Researcher: The target is a colicin D C-terminal domain-containing protein from Micromonospora endolithica, possibly just one domain of it, and the binder is a nanobody.

Target: MSEYGLRCHAPQGVAGFDAFEAALHAFVAAPGTLRVTGTYTRMPDEPVILNHNRTTRQVVIQKTATGEFVSGWTMSEAQLGYVVRDRRLGGGS

Starting nanobody: QVQLQESGGGLVQAGGSLRLSCAASGRLSSNSIMGWYRQAPGKERELVATITVDGNPGYADSVRGRFTIARDNAKNTVYLQMNSLNPEDTAVYYCNALDFDVQAERIYGYWGQGTQVTVSS

The two are predicted to dock like this:
């Protein structure tokens, strides 16, 4: 378990999962990654940690309660803005 | 589609050095986390090193202090400098990239075909 509590579950058809987990842990631990507690609209009743880099616009979302990985991608400038200003991120946008 | 190609493997004497390269072709986005993994005969594939877009490296304990990972984002290329090699470093070395996609809102993973490193005593 990393110091940041990020947990990744093995997906179905597991080849390469250890690389996935290692890369996500590296991202979350990186000095440029900021952590804020906020909301993710696809999970409106679950607080999340929005691990994000303002320069690259990368995000890794984990559940606050369990640390479980939810999703990640490169955000649009608008999405980054909502994270920075409102601690909110909309799924699918 | 993205293809990763490793190069720089070969036969080297114990105590020697090698430098591996991995070049990405195709539409790898600017936001990938890259790394090196290795698999010795009869063993599971294991992490060697990772590097973030911003250049933050991570290493397996077995190689820390001997191996250095670096990247050139302009060329979409990652390198592994391997010093003080010993026979236990003998393996196929694979490059990996996890790409943080913009449009699909997901992370995609890619593997290279591998390059053989053989360290003789």
């Amino acid at each position: 378990m990393s110091e940041y509590g990020l947990r990744c579950h093995a997906p179905q058809g597991v080849a390469g999962f250890d690389a996935f987990e290692a890369a996500l842990h590296a991202f979350v631990a990186a000095p440029g990654t900021l952590r804020v507690t906020g909301t993710y609209t696809r999970m409106p009743d679950e607080p999340v940690i929005l691990n994000h880099n303002r320069t690259t616009r990368q995000v890794v979302i984990q559940k606050t309660a369990t640390g479980e990985f939810v999703s990640g991608w490169t955000m649009s400038e608008a999405q980054l803005g909502y994270v920075v200003r409102d601690r909110r991120l909309g799924g699918g946008s | 589609q993205v293809q990763l190609q490793e190069s720089g493997g070969g036969l080297v004497q114990a105590g020697g050095s090698l430098r591996l390269s991995c070049a990405a072709s195709g539409r790898l986005s600017s936001n990938s986390i890259m790394g090196w993994y290795r698999q010795a005969p009869g063993k599971e594939r294991e992490l060697v090193a990772t590097i973030t877009v911003d250049g933050n490296p991570g290493y397996a304990d077995s190689v820390r202090g001997r191996f250095t990972i670096a990247r050139d984002n302009a060329k979409n290329t990652v390198y592994l400098q391997m010093n003080s090699l010993n026979p236990e470093d003998t393996a196929v070395y694979y490059c990996n990239a996890l790409d943080f996609d913009v449009q699909a809102e997901r992370i995609y993973g890619y593997w290279g075909q591998g390059t053989q490193v053989t360290v003789s005593s």

What is the site like?

Modeller: It combines a helical face, including target Phe20, Ala23 and Phe27, with strands carrying Gln58, Val60, Trp73 and Thr74. Numbering runs sequentially along each chain, without an antibody scheme. Every structure and outcome here is computed, and none is confirmed by experiment.

Researcher: With the starting nanobody as the baseline, would a mutant carrying Ser29Thr and Asp101Gly bind more weakly or more strongly?

Modeller: Far more weakly, by prediction. Binder Ser29 in CDR1 has no steady target contact, while Asp101 in CDR3 makes a backbone hydrogen bond with target Thr74. The mutant cannot be placed reliably on the target, and the effects of the two replacements cannot be separated.

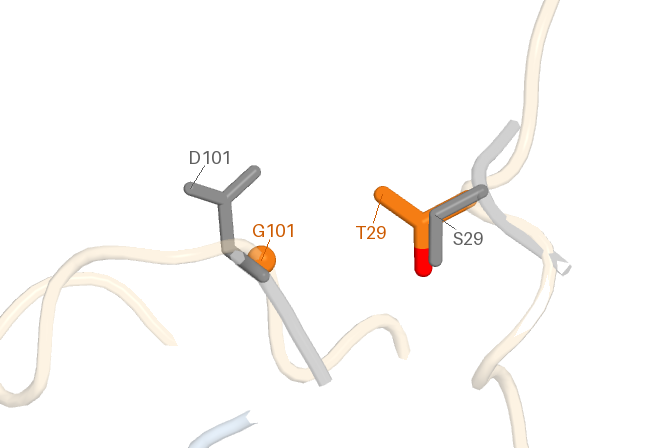
Binder Ser29Thr and Asp101Gly, with old side chains gray and new ones orange; target residues, blue in close-ups, are too distant to appear here. Dashes in these pictures mark polar contacts in a single prediction; some don't hold up in repeat predictions, and the text doesn't count them.

Researcher: Can Phe100Leu be regarded as beneficial for engaging the target?

Modeller: No, it is predicted to be highly detrimental. This CDR3 phenylalanine rests against target Gln58, Val60 and Trp73, and its backbone bonds to Thr74. With leucine, no dependable binding arrangement emerges. Leucine is also hydrophobic, so the ring's size and flat shape probably matter.

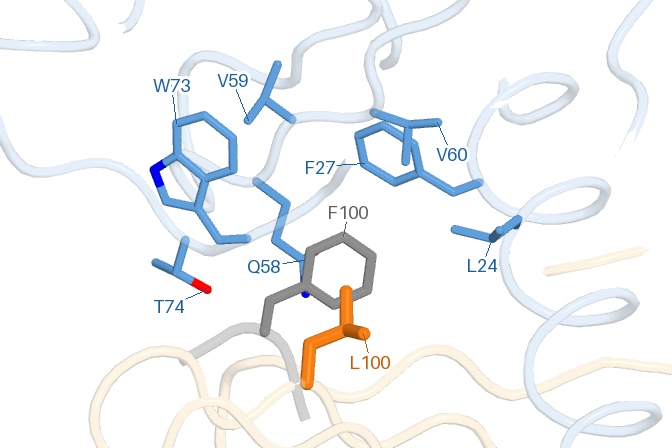
Binder Phe100Leu among target Phe27, Gln58, Val60, Trp73 and Thr74.

Researcher: Does Val102Thr make this a better or a worse binder?

Modeller: A better one in the prediction, so it becomes the baseline. Valine in CDR3 simply leans on target Thr74, whereas threonine hydrogen-bonds to that residue's backbone. Binder Phe100 also gains contact with target Thr74. A hydroxyl on a similarly sized side chain seems to suit this exposed stretch of strand.

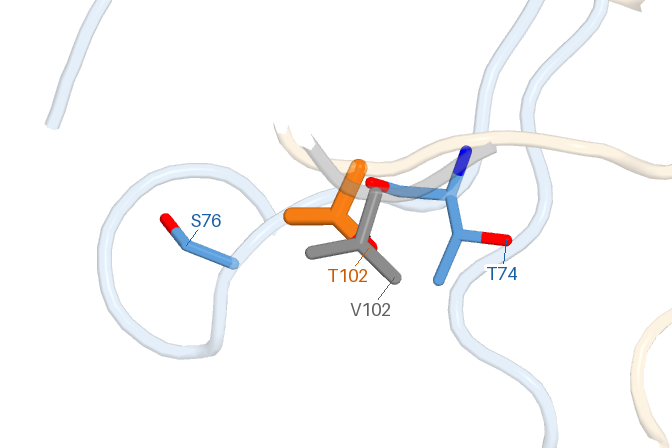
Binder Val102Thr beside target Thr74 and Ser76.

Researcher: Say Asn56Arg goes into the binder. Gain, loss, or no real change?

Modeller: A large predicted loss. The CDR2 asparagine lies against target Ala30 and Pro31, and arginine keeps only Pro31. A long, charged side chain may fit poorly beside this loop. CDR3 gains backbone hydrogen bonds to target Ser71, Gly72 and Thr74, though, so the contacts hardly explain so large a drop.

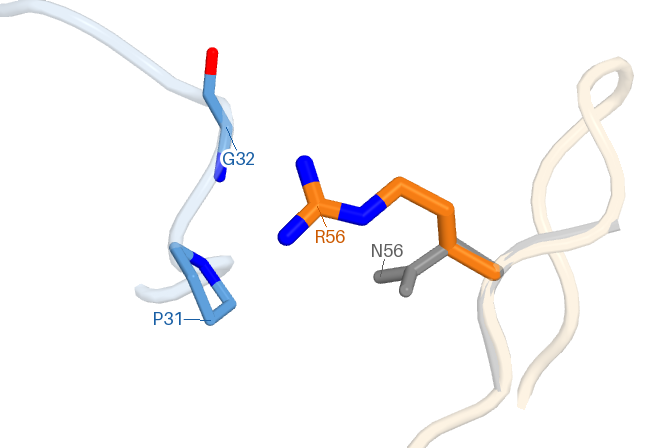
Binder Asn56Arg near target Pro31 and Gly32, with the old binder laid onto the new pose.

Researcher: Is Gly58Asn together with Asp101Gly an improvement or a regression over the baseline?

Modeller: A severe regression, as modelled. In the baseline, Gly58 in CDR2 makes no lasting target contact, and binder Asp101 only grazes target Trp73 and Thr74. The mutant has no trustworthy placement, leaving no new contacts to interpret.

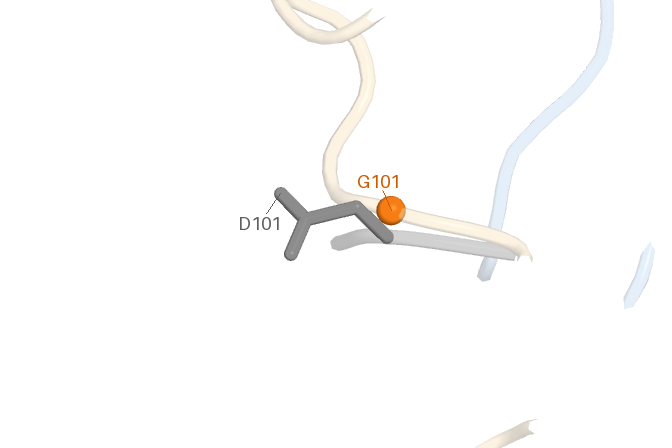
Binder Asp101Gly, with no target residue near enough to draw.

Researcher: Would Asp101Gly alone make binding weaker or stronger?

Modeller: Much weaker, the prediction says. Glycine makes a backbone hydrogen bond with target Thr74, but the nanobody shifts, and its Ile33, Tyr37 and Leu47 lose target Ala23, Ala19 and Ala22, respectively. Since the aspartate scarcely meets the target, I infer that it supports the shape of CDR3, which flexible glycine may loosen.

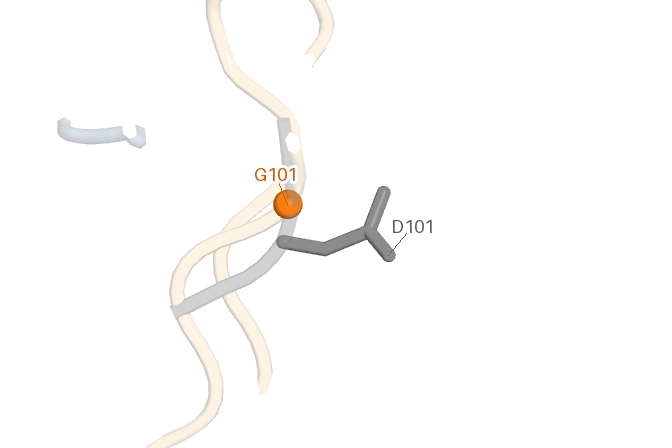
Binder Asp101Gly alone, with no target residue within drawing distance.

Researcher: Can Arg106Gly be counted as beneficial?

Modeller: No, it is computed to be detrimental. The CDR3 arginine only brushes target Gly72 and Trp73, while glycine forms a backbone hydrogen bond with Gly72. The nanobody shifts again, giving up the same helix contacts while gaining others, including binder Leu98 against target Leu24. That exchange does not clearly explain the decline.

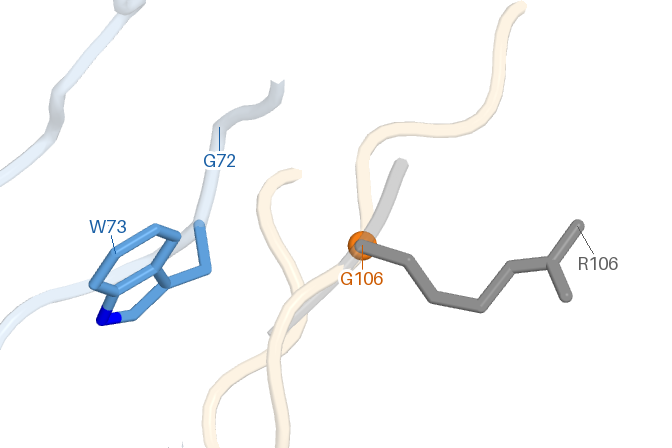
Binder Arg106Gly beside target Gly72 and Trp73.

Researcher: Do Asn31Tyr and Phe100Leu together give a better or a worse binder?

Modeller: A far worse one is expected, with no credible docked arrangement. Asn31 in CDR1 hydrogen-bonds with target Thr56, Gln58 and Thr74, a network that bulky tyrosine might disrupt. However, Phe100Leu is already damaging alone in the starting design, so the tyrosine's share is unknown.

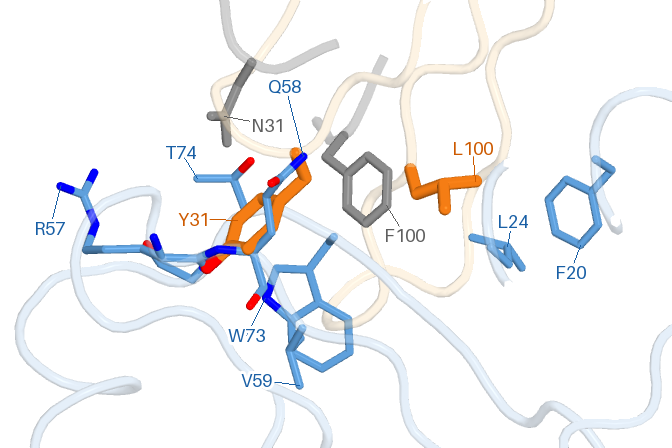
Binder Asn31Tyr and Phe100Leu laid onto the earlier pose, near target Phe20, Gln58, Trp73 and Thr74.

Researcher: Suppose the binder takes Ser32Asn and Gly58Asn. Gain, loss, or no real change?

Modeller: A predicted gain, and both join Val102Thr in the baseline. Neither original residue touches the target consistently. Now Asn58 in CDR2 rests on target Ala30, and Asn32 in CDR1 lightly meets target Gln58. The nanobody shifts, with its Asn31 gaining a hydrogen bond to target Gln58 and its Ile33 settling against that residue. These additions may explain the benefit, but neither replacement can be credited alone. The helix contacts lost in the earlier shifts disappear here too, so losing them need not be harmful.

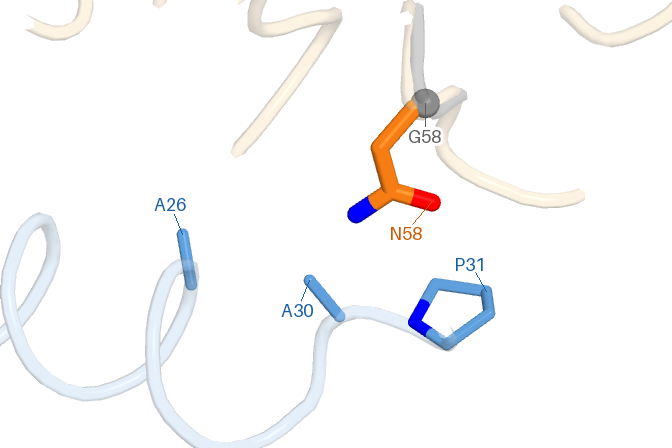
Binder Gly58Asn near target Ala26, Ala30 and Pro31, with the old binder laid onto the new pose.

Researcher: Over this baseline, is Phe100Leu an improvement or a regression?

Modeller: A large regression in predicted binding. The ring here reaches target Phe27 as well as Gln58, Val60, Trp73 and Thr74, spanning helix and strands. The leucine mutant again finds no convincing position, plausibly because it cannot fill that space.

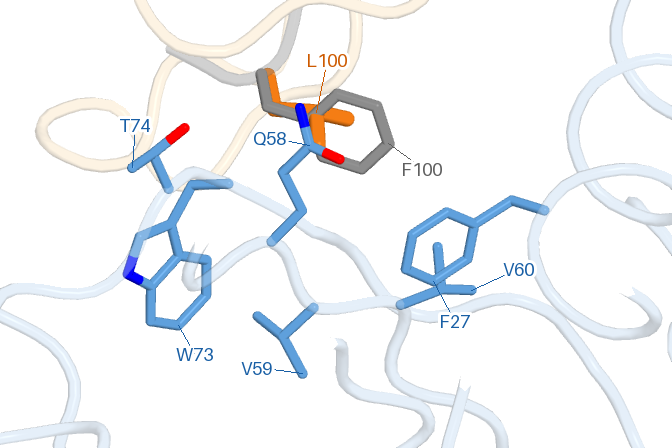
Binder Phe100Leu laid onto the earlier pose, among target Phe27, Gln58, Val60, Trp73 and Thr74.

Researcher: Would an Asp101Gly mutant bind more weakly than this baseline, or more strongly?

Modeller: Far more weakly, as computed. The aspartate's glancing contact gives way to backbone hydrogen bonding with target Thr74, while binder Phe100 loses its backbone pairing with that residue. Framework Tyr37 and Arg45 also lose target Ala23 and Ala19, respectively. A loosened CDR3 remains a plausible cause, though the contacts do not establish it.

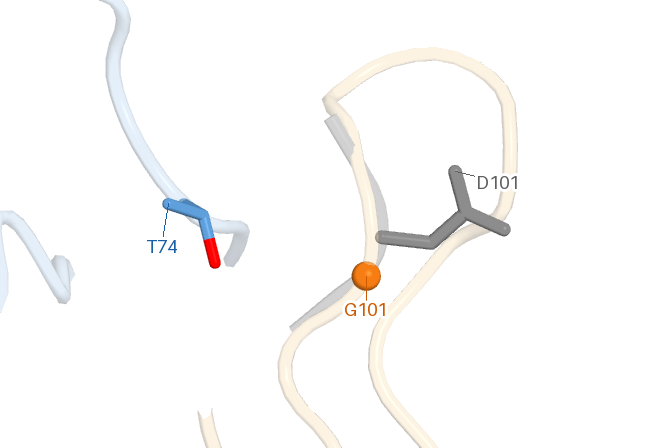
Binder Asp101Gly beside target Thr74.

Researcher: Can Arg106His with Ile107Asn be regarded as beneficial?

Modeller: No, the pair is modelled as very detrimental, and the mutant's placement is uncertain. In the baseline, both CDR3 residues pair with the backbone of target Gly72, and the isoleucine nestles against target Phe20 and Phe69. Polar asparagine probably suits that aromatic patch poorly, but histidine may contribute too.

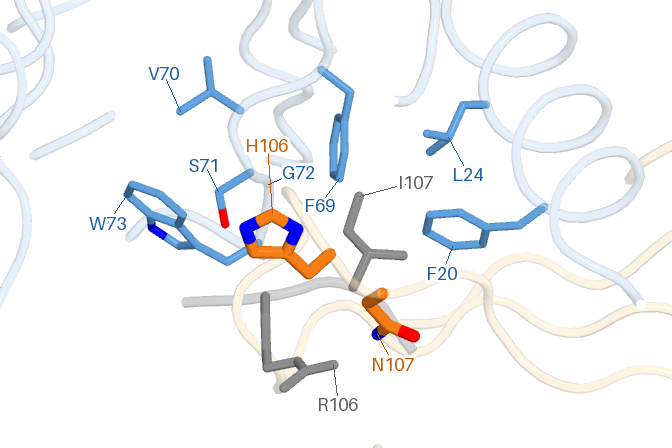
Binder Arg106His and Ile107Asn laid onto the earlier pose, near target Phe20, Phe69, Gly72 and Trp73.

Researcher: Does Ile107Val turn this into a better or a worse binder?

Modeller: Neither; predicted binding stays comparable, and the baseline keeps isoleucine. Valine, one carbon smaller, loses target Phe20 but retains Phe69 and the backbone bond with Gly72. A branched hydrophobic side chain seems sufficient here, even with less reach.

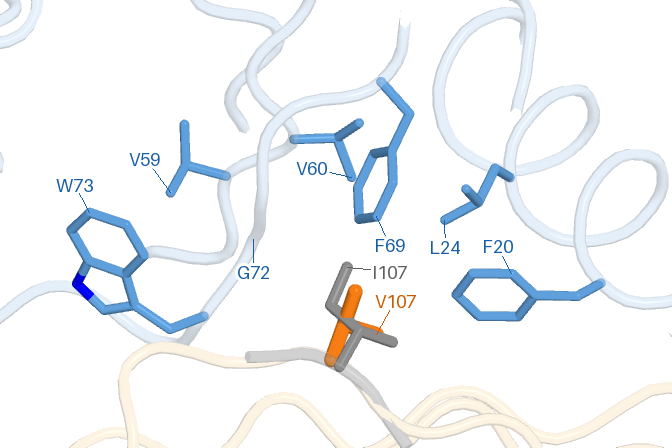
Binder Ile107Val among target Phe20, Phe69, Gly72 and Trp73.

Researcher: Say the replacement is Asn31Lys. Gain, loss, or no real change?

Modeller: A heavy loss is predicted. The asparagine hydrogen-bonds to target Gln58, Thr74 and the backbone of Thr56. Lysine merely lies against Thr74, and binder Thr52 also loses target Thr56. A short amide can both donate and accept hydrogen bonds, which likely suits this polar cluster better than a long side chain that only donates.

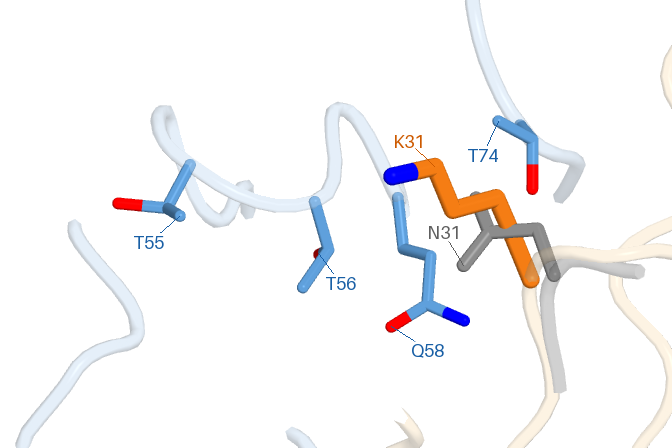
Binder Asn31Lys near target Thr55, Thr56, Gln58 and Thr74.

Researcher: Is Thr52Ser with Arg106Gly an improvement or a regression?

Modeller: Neither; it is modelled on par with the baseline and is not carried forward. In CDR2, threonine's contact with target Thr56 gives way to a serine hydrogen bond with target Gln58. Binder Gly106 keeps the backbone bond to target Gly72. Elsewhere, binder Leu98 gains target Leu24 while some framework contacts with the helix go, so the changes may balance.

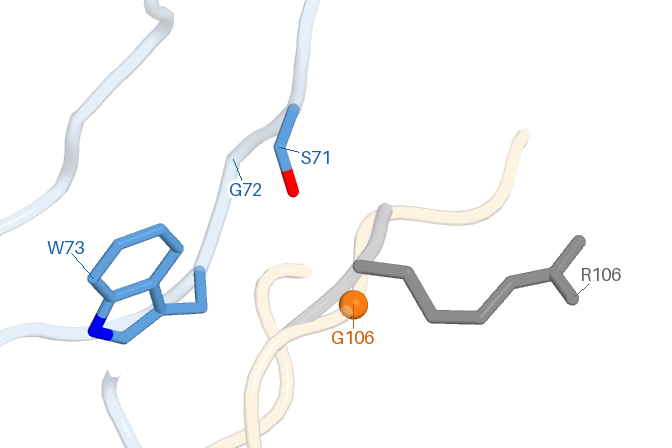
Binder Arg106Gly beside target Ser71, Gly72 and Trp73.

Researcher: Would Arg106Gly alone weaken or strengthen binding on this baseline?

Modeller: Probably neither; the predictions are roughly equal, and arginine stays. The bond to target Gly72 needs no side chain and persists. This replacement hurts the earlier baseline, where the nanobody shifts, so its effect seems to depend on context. The contacts lost elsewhere match those lost with Asp101Gly on this baseline, suggesting that they alone do not explain that mutant's drop.

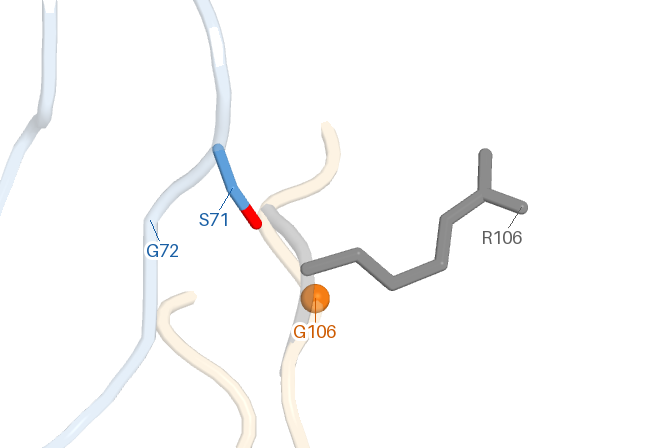
Binder Arg106Gly next to target Ser71 and Gly72.

Researcher: Which design is best overall?

Modeller: The one carrying Ser32Asn, Gly58Asn and Val102Thr. Its predicted binding is far better than the starting nanobody's, and its interface is modelled with confidence.

Final nanobody: QVQLQESGGGLVQAGGSLRLSCAASGRLSSNNIMGWYRQAPGKERELVATITVDGNPNYADSVRGRFTIARDNAKNTVYLQMNSLNPEDTAVYYCNALDFDTQAERIYGYWGQGTQVTVSS

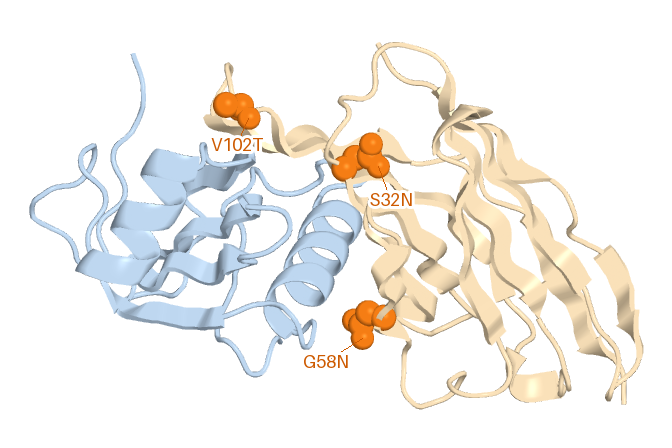
The whole final complex, with the target pale blue, the binder pale orange and the side chains that differ from the start as orange spheres.

Researcher: What does this target want from a binder?

Modeller: The predictions favor a CDR3 that pairs its backbone with target Gly72 and Thr74 and covers the nearby hydrophobic surface. That means phenylalanine at binder position 100, isoleucine or valine at 107, and a hydrogen-bonding threonine at 102. In CDR1, they favor the compact amide of Asn31 among target Thr56, Gln58 and Thr74. Asparagines at binder positions 32 and 58 are supported as a pair.

Binder Tyr37, Leu98 and Trp111 also cover the target helix, and binder Glu105 forms a salt bridge with target Arg42, though no mutant tests these positions.

The predictions argue against leucine at binder position 100, lysine at 31, arginine at 56 and glycine at 101, where aspartate appears important despite little direct contact. Glycine at 106 is neutral at best, and His106 with Asn107 is a combination to avoid.